Scientist: What is the target, and where does the binder sit?

Colleague: It is an MPN domain-containing protein from Clostridia. The site spans two helices and nearby loops, with hydrophobic side chains bordered by charged ones. All structures and effects on binding here are computed, not measured.

Scientist: The target sequence is: MEAYLQQEKIMNMLRQPIPGKRVDLIRLQVVRESTGLYGISRFTEPQEAADMVRPMISAADRELFLVMSVNTRMEPMAVEIVSVGTLNACLVEMREVFKHAILNNAAGIVCFHNHPSGDAEPSREDRLMTEKLEAAGELLGIPLVDHIIVTEEQYYSFKEQKSGSRDELEEGGHRIYDNRL

Our 64-residue minibinder starts as: MERLRRAANNLIRIAENGEGEPQLFLELLQALDDIAKVLYAKTGNEEIKRWIDRIDELIREYQQ

Here is the predicted structure of the unmutated complex.
Amino acid sequence: MEAYLQQEKIMNMLRQPIPGKRVDLIRLQVVRESTGLYGISRFTEPQEAADMVRPMISAADRELFLVMSVNTRMEPMAVEIVSVGTLNACLVEMREVFKHAILNNAAGIVCFHNHPSGDAEPSREDRLMTEKLEAAGELLGIPLVDHIIVTEEQYYSFKEQKSGSRDELEEGGHRIYDNRL
Amino acid sequence: MERLRRAANNLIRIAENGEGEPQLFLELLQALDDIAKVLYAKTGNEEIKRWIDRIDELIREYQQ
């Protein structure tokens, strides 16, 4: 009887004009798939961010694009996969990236993707996407802190415009991320 | 709510001044519209309803 009443309620809703808002609401309810622990409370340089995310995406056999919301202290608040597949076959939409950011009340975002090739050097398309992310962040007041390409052994930071290795120790590390946003 | 308010005010101000790249602007307006509709449905906050109305108007203007 309970299942029948639920079905009747759904059928009554379908007889009403369907507002566009209901369709968009379903999209915005992308479910949290897991909660993870990470070893830092905040990060101050690209290697730390890359190390945090690397277990999530570096072994994938396809390109994943992630957006991470951070608060004003550069502490991670949420991470979402917003694209799956090759980047030239799977478009990263500013709409999806910044919906994540606003819904999580982000002070800024850090974006990540992997290259299954193992080479962290950015493509021309990666550079164009980063420029668009920067422009969108500026317009919305939610700046792109960095865009980081992550592989098993390397990363590339657009903010630093250089690559690094996961096992390489940096002497006299540089804090390039703002402590406050 | 605060991030939505700040983002909406920024985009509306820039649109009224005729600045910004039109295609990117439309994408961001659509993102704000999506979010605002969800939040209005959840809260009933009339300030959000006014943002929805203004954002929808701007979207229509940019699509012409």

What does I35V, in the binder's second helix, do?

Colleague: It ranks better and becomes the parent. Valine keeps the contacts with target K99 and I102 and adds L103, while binder E27 reaches target M94 and binder L28 reaches target F98. A smaller side chain may let the helix settle closer.

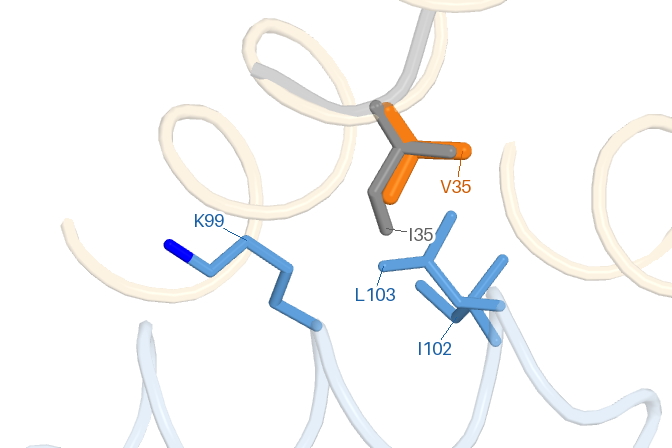
I35V by target K99, I102 and L103, with the old binder laid onto the new pose (old side chain gray, new orange, target blue). In every panel, a dashed line is a polar contact in that particular model; the text follows the consensus of the predictions, so the two can differ.

Scientist: And N10I with K42L?

Colleague: That mutant ranks far worse, with no reliable pose. In the parent, first-helix N10 grazes target L139, L140 and G141, and second-helix K42 has no steady partner. These contacts don't explain the drop, and neither change is isolated.

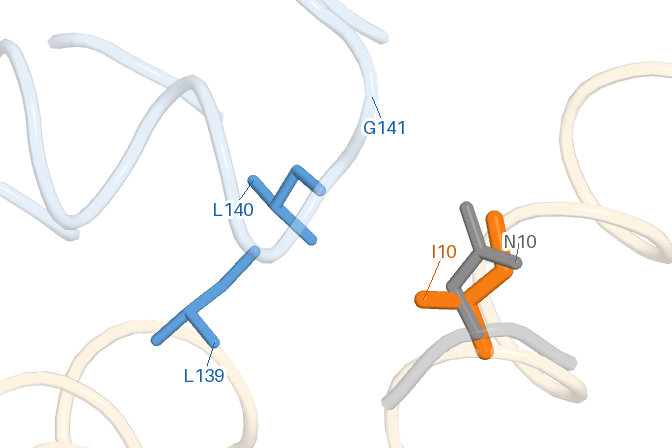
N10I on the parent's pose, near target L139, L140 and G141.

Scientist: What about V35F?

Colleague: It is predicted to bind far more weakly and cannot be placed confidently. The ring probably overfills the space against target K99, I102 and L103, so valine stays.

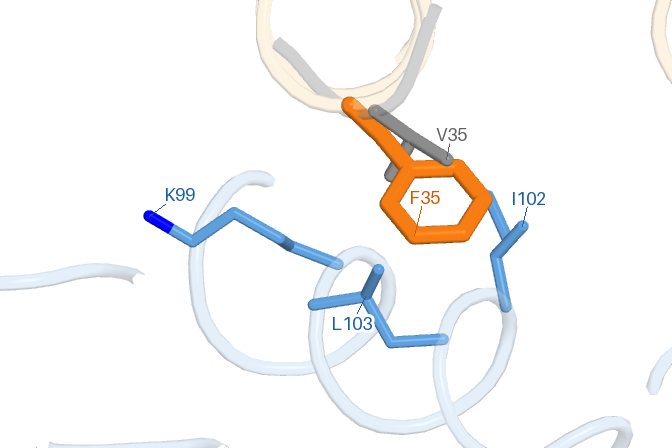
V35F on the parent's pose, beside target K99, I102 and L103.

Scientist: How does R3L, in the first helix, fare?

Colleague: It ranks about the same and isn't kept. Leucine still meets target N105 and A106, but trades A107 and a hydrogen bond to A106's backbone for I142. The pose shifts, perhaps compensating.

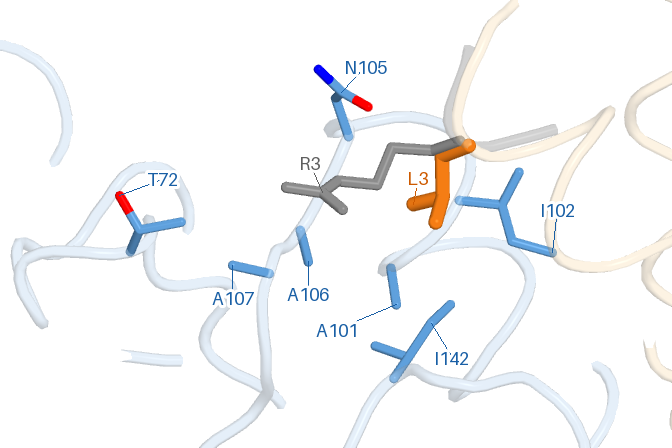
R3L with target N105, A106, A107 and I142.

Scientist: And A7Q together with V35A?

Colleague: The pair is expected to make a stronger binder, and both carry forward. First-helix position 7 moves from target L140 to I142, while A35 keeps I102 and L103 but leaves K99. Binder A31 gains target F98, binder V38 gains L103, and binder R3 switches its hydrogen bond to N105. Binder L4 and L11 lose I102 and L139, respectively. Neither change can take sole credit.

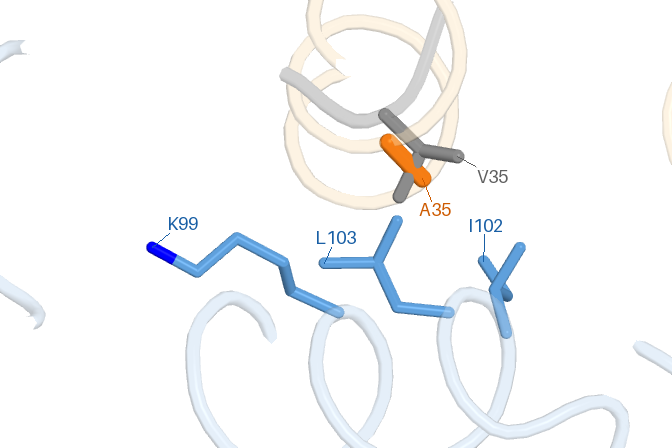
V35A with target K99, I102 and L103.

Scientist: What does L39W do, further along the second helix?

Colleague: It ranks worse, so leucine stays. Leucine rests against target L103, whereas tryptophan only brushes it, possibly being too bulky to fit. Binder R3 regains its bond to target A106, evidently not enough to compensate.

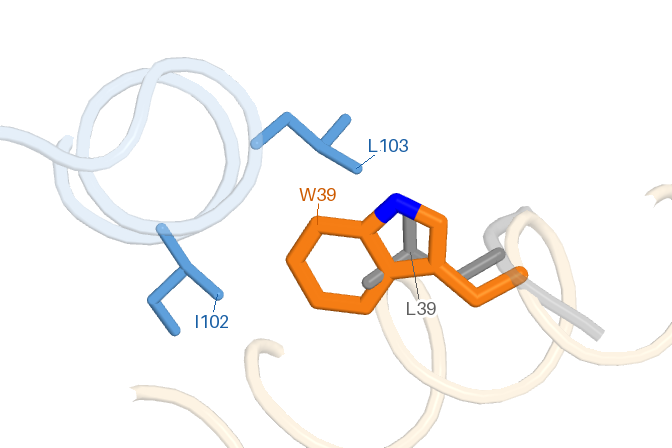
L39W with target I102 and L103.

Scientist: And F25I, early in that helix?

Colleague: This mutant is predicted to bind far more tightly and becomes the parent. Both side chains touch target L139, so contacts alone don't explain the gain. A compact aliphatic group may fit better than a ring.

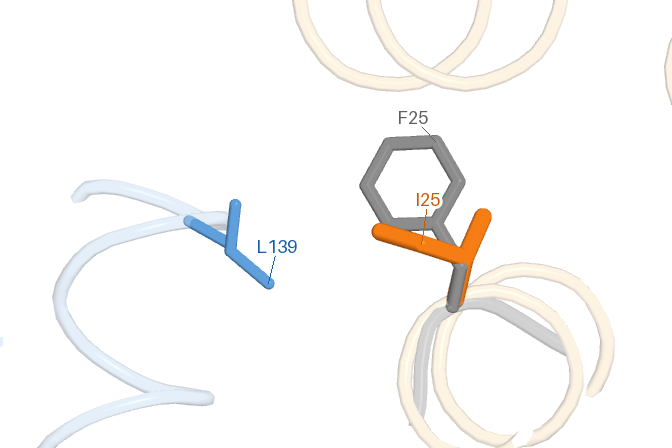
F25I beside target L139.

Scientist: How about L28V, a turn along?

Colleague: It ranks level with the parent, which stands. Valine holds target A136, L139 and L140 but loses F98, and binder I25 slips off L139. Leucine's full reach seems dispensable.

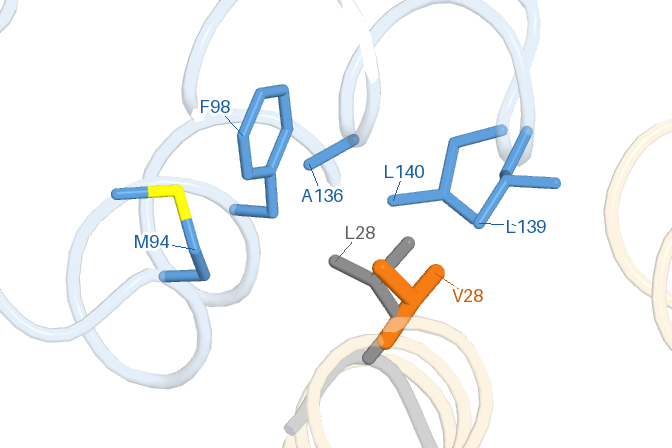
L28V with target F98, A136, L139 and L140.

Scientist: What happens with L24E?

Colleague: It is expected to be a far weaker binder, with no dependable pose. The parent's leucine lies against target K132, A135, A136 and L139. Burying a carboxylate on that largely nonpolar patch is probably costly, despite the lysine.

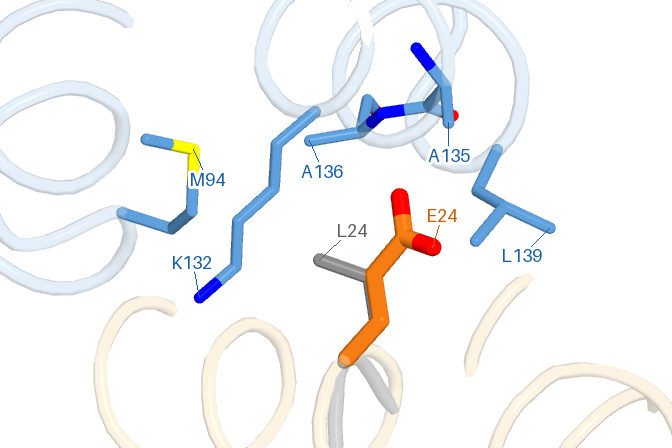
L24E on the parent's pose, by target K132, A135, A136 and L139.

Scientist: And V38Y?

Colleague: That ranks far worse, and its placement is uncertain. Valine, which stays, sits against target L103, where there may be no room for tyrosine.

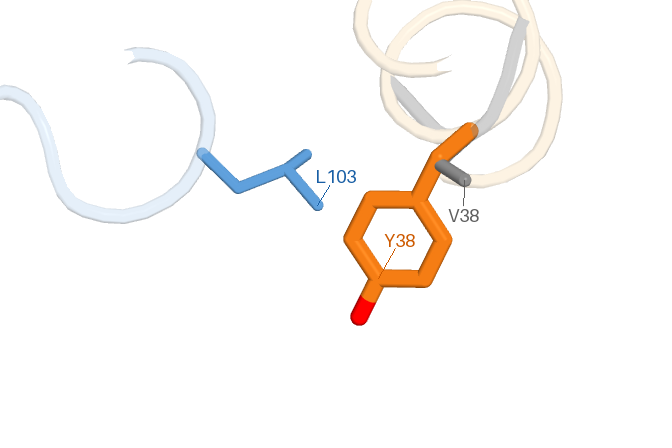
V38Y on the parent's pose, next to target L103.

Scientist: What about E27D?

Colleague: Predicted binding is about unchanged, and glutamate remains. It forms a salt bridge with target K132, touches M94 and hydrogen-bonds to its backbone. The shorter aspartate only skims M94 and R95, while binder A31 gains target K99. Those polar bonds may add little, since water competes for them.

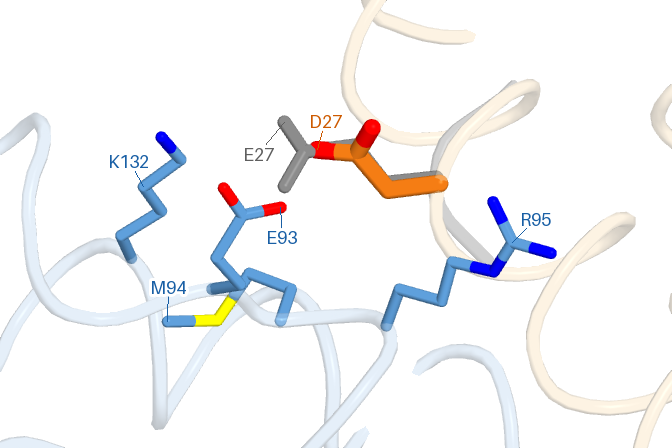
E27D with target E93, M94, R95 and K132.

Scientist: How does L39Y compare?

Colleague: It ranks about the same and isn't adopted. Tyrosine keeps target L103 and hydrogen-bonds to the backbones of I102 and L103, while binder L24 picks up target M94. Those bonds may offset a cost of bulk that tryptophan could not.

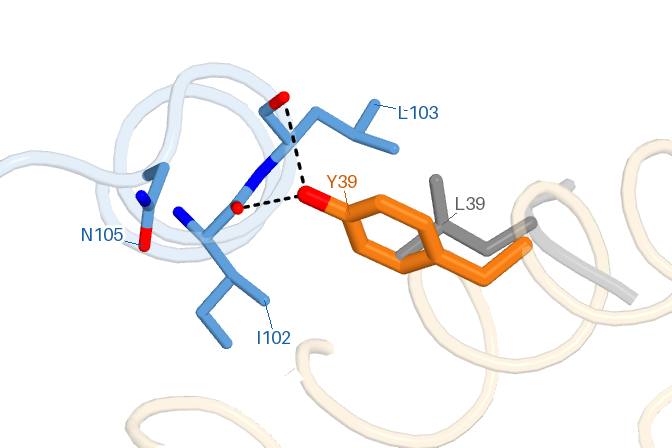
L39Y with target I102, L103 and N105.

Scientist: And L28S with L32M?

Colleague: The mutant is expected to bind about as well, so the parent stays. Serine keeps target L140 but gives up F98, A136 and L139, and binder I25 also loses L139. Methionine meets target I102 as leucine did. The contacts don't explain this tolerance, and one change could mask the other.

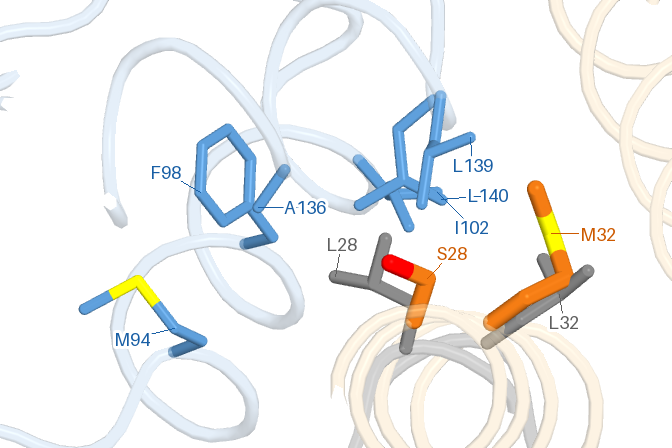
L28S and L32M with target F98, I102, A136, L139 and L140.

Scientist: What does Q30Y do?

Colleague: It ranks alongside the parent and isn't kept. Either side chain leans on target R95, so the ring seems to add little. Binder I25 loses target L139.

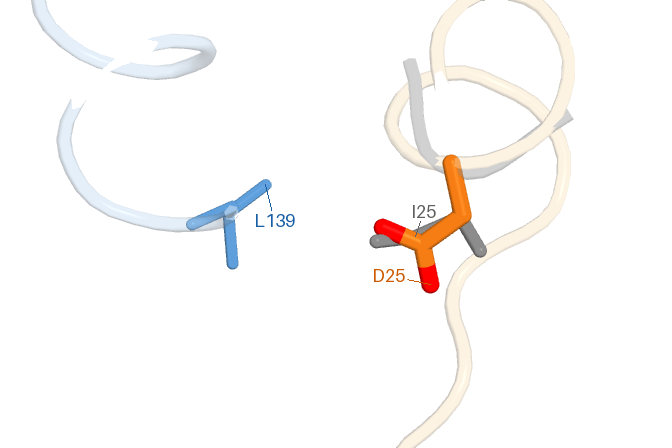
I25D on the parent's pose, beside target L139.

Scientist: I skipped I25D, which comes just before Q30Y. How do the two compare?

Colleague: I25D is predicted to bind far more weakly than the parent, with no trustworthy pose. Aspartate replaces a hydrophobic neighbour of target L139 with a charge that is probably costly to bury. Q30Y loses that same contact at no apparent cost, so the charge is the likelier problem.

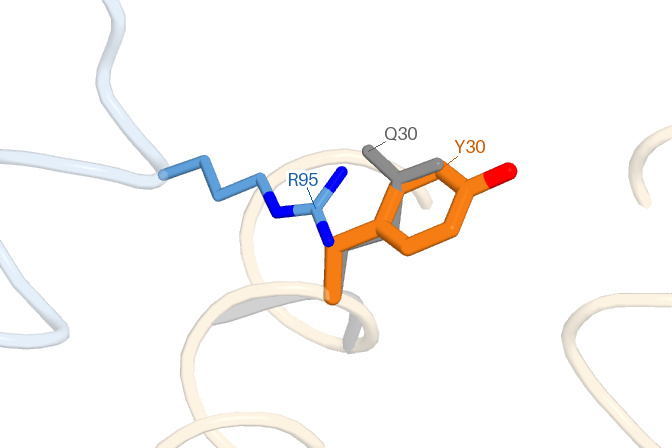
Q30Y beside target R95.

Scientist: Which design is best overall?

Colleague: The one carrying A7Q, F25I and I35A, which ranks far better than the start: MERLRRQANNLIRIAENGEGEPQLILELLQALDDAAKVLYAKTGNEEIKRWIDRIDELIREYQQ

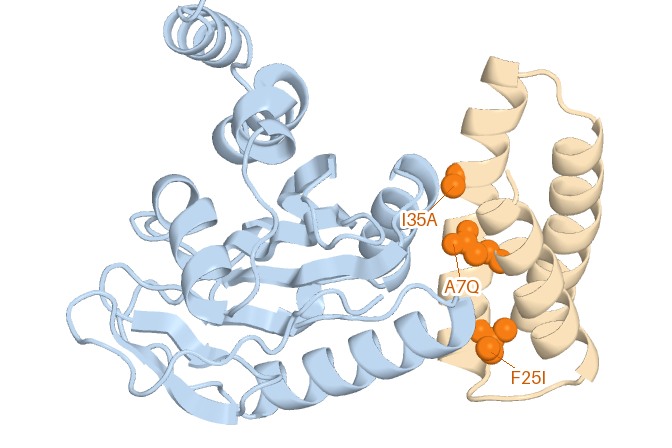
The final complex, with the target pale blue, the binder pale orange and side chains differing from the start as orange spheres.

Scientist: So what does this target want?

Colleague: The predictions favor a helix with a compact hydrophobic face. Binder L24 and I25 cover the area around target L139, while a small residue at 35, with V38 and L39, meets the region of target I102 and L103. Binder L28, A31 and L32 lie between, with some latitude at 28 and 32. Binder R3, E27 and D34 add polar contacts with target N105, K132 and R95, respectively, though R3 and E27 appear replaceable. The predictions disfavor negative charge at binder positions 24 and 25, aromatic rings at 25, 35 and 38, and tryptophan at 39.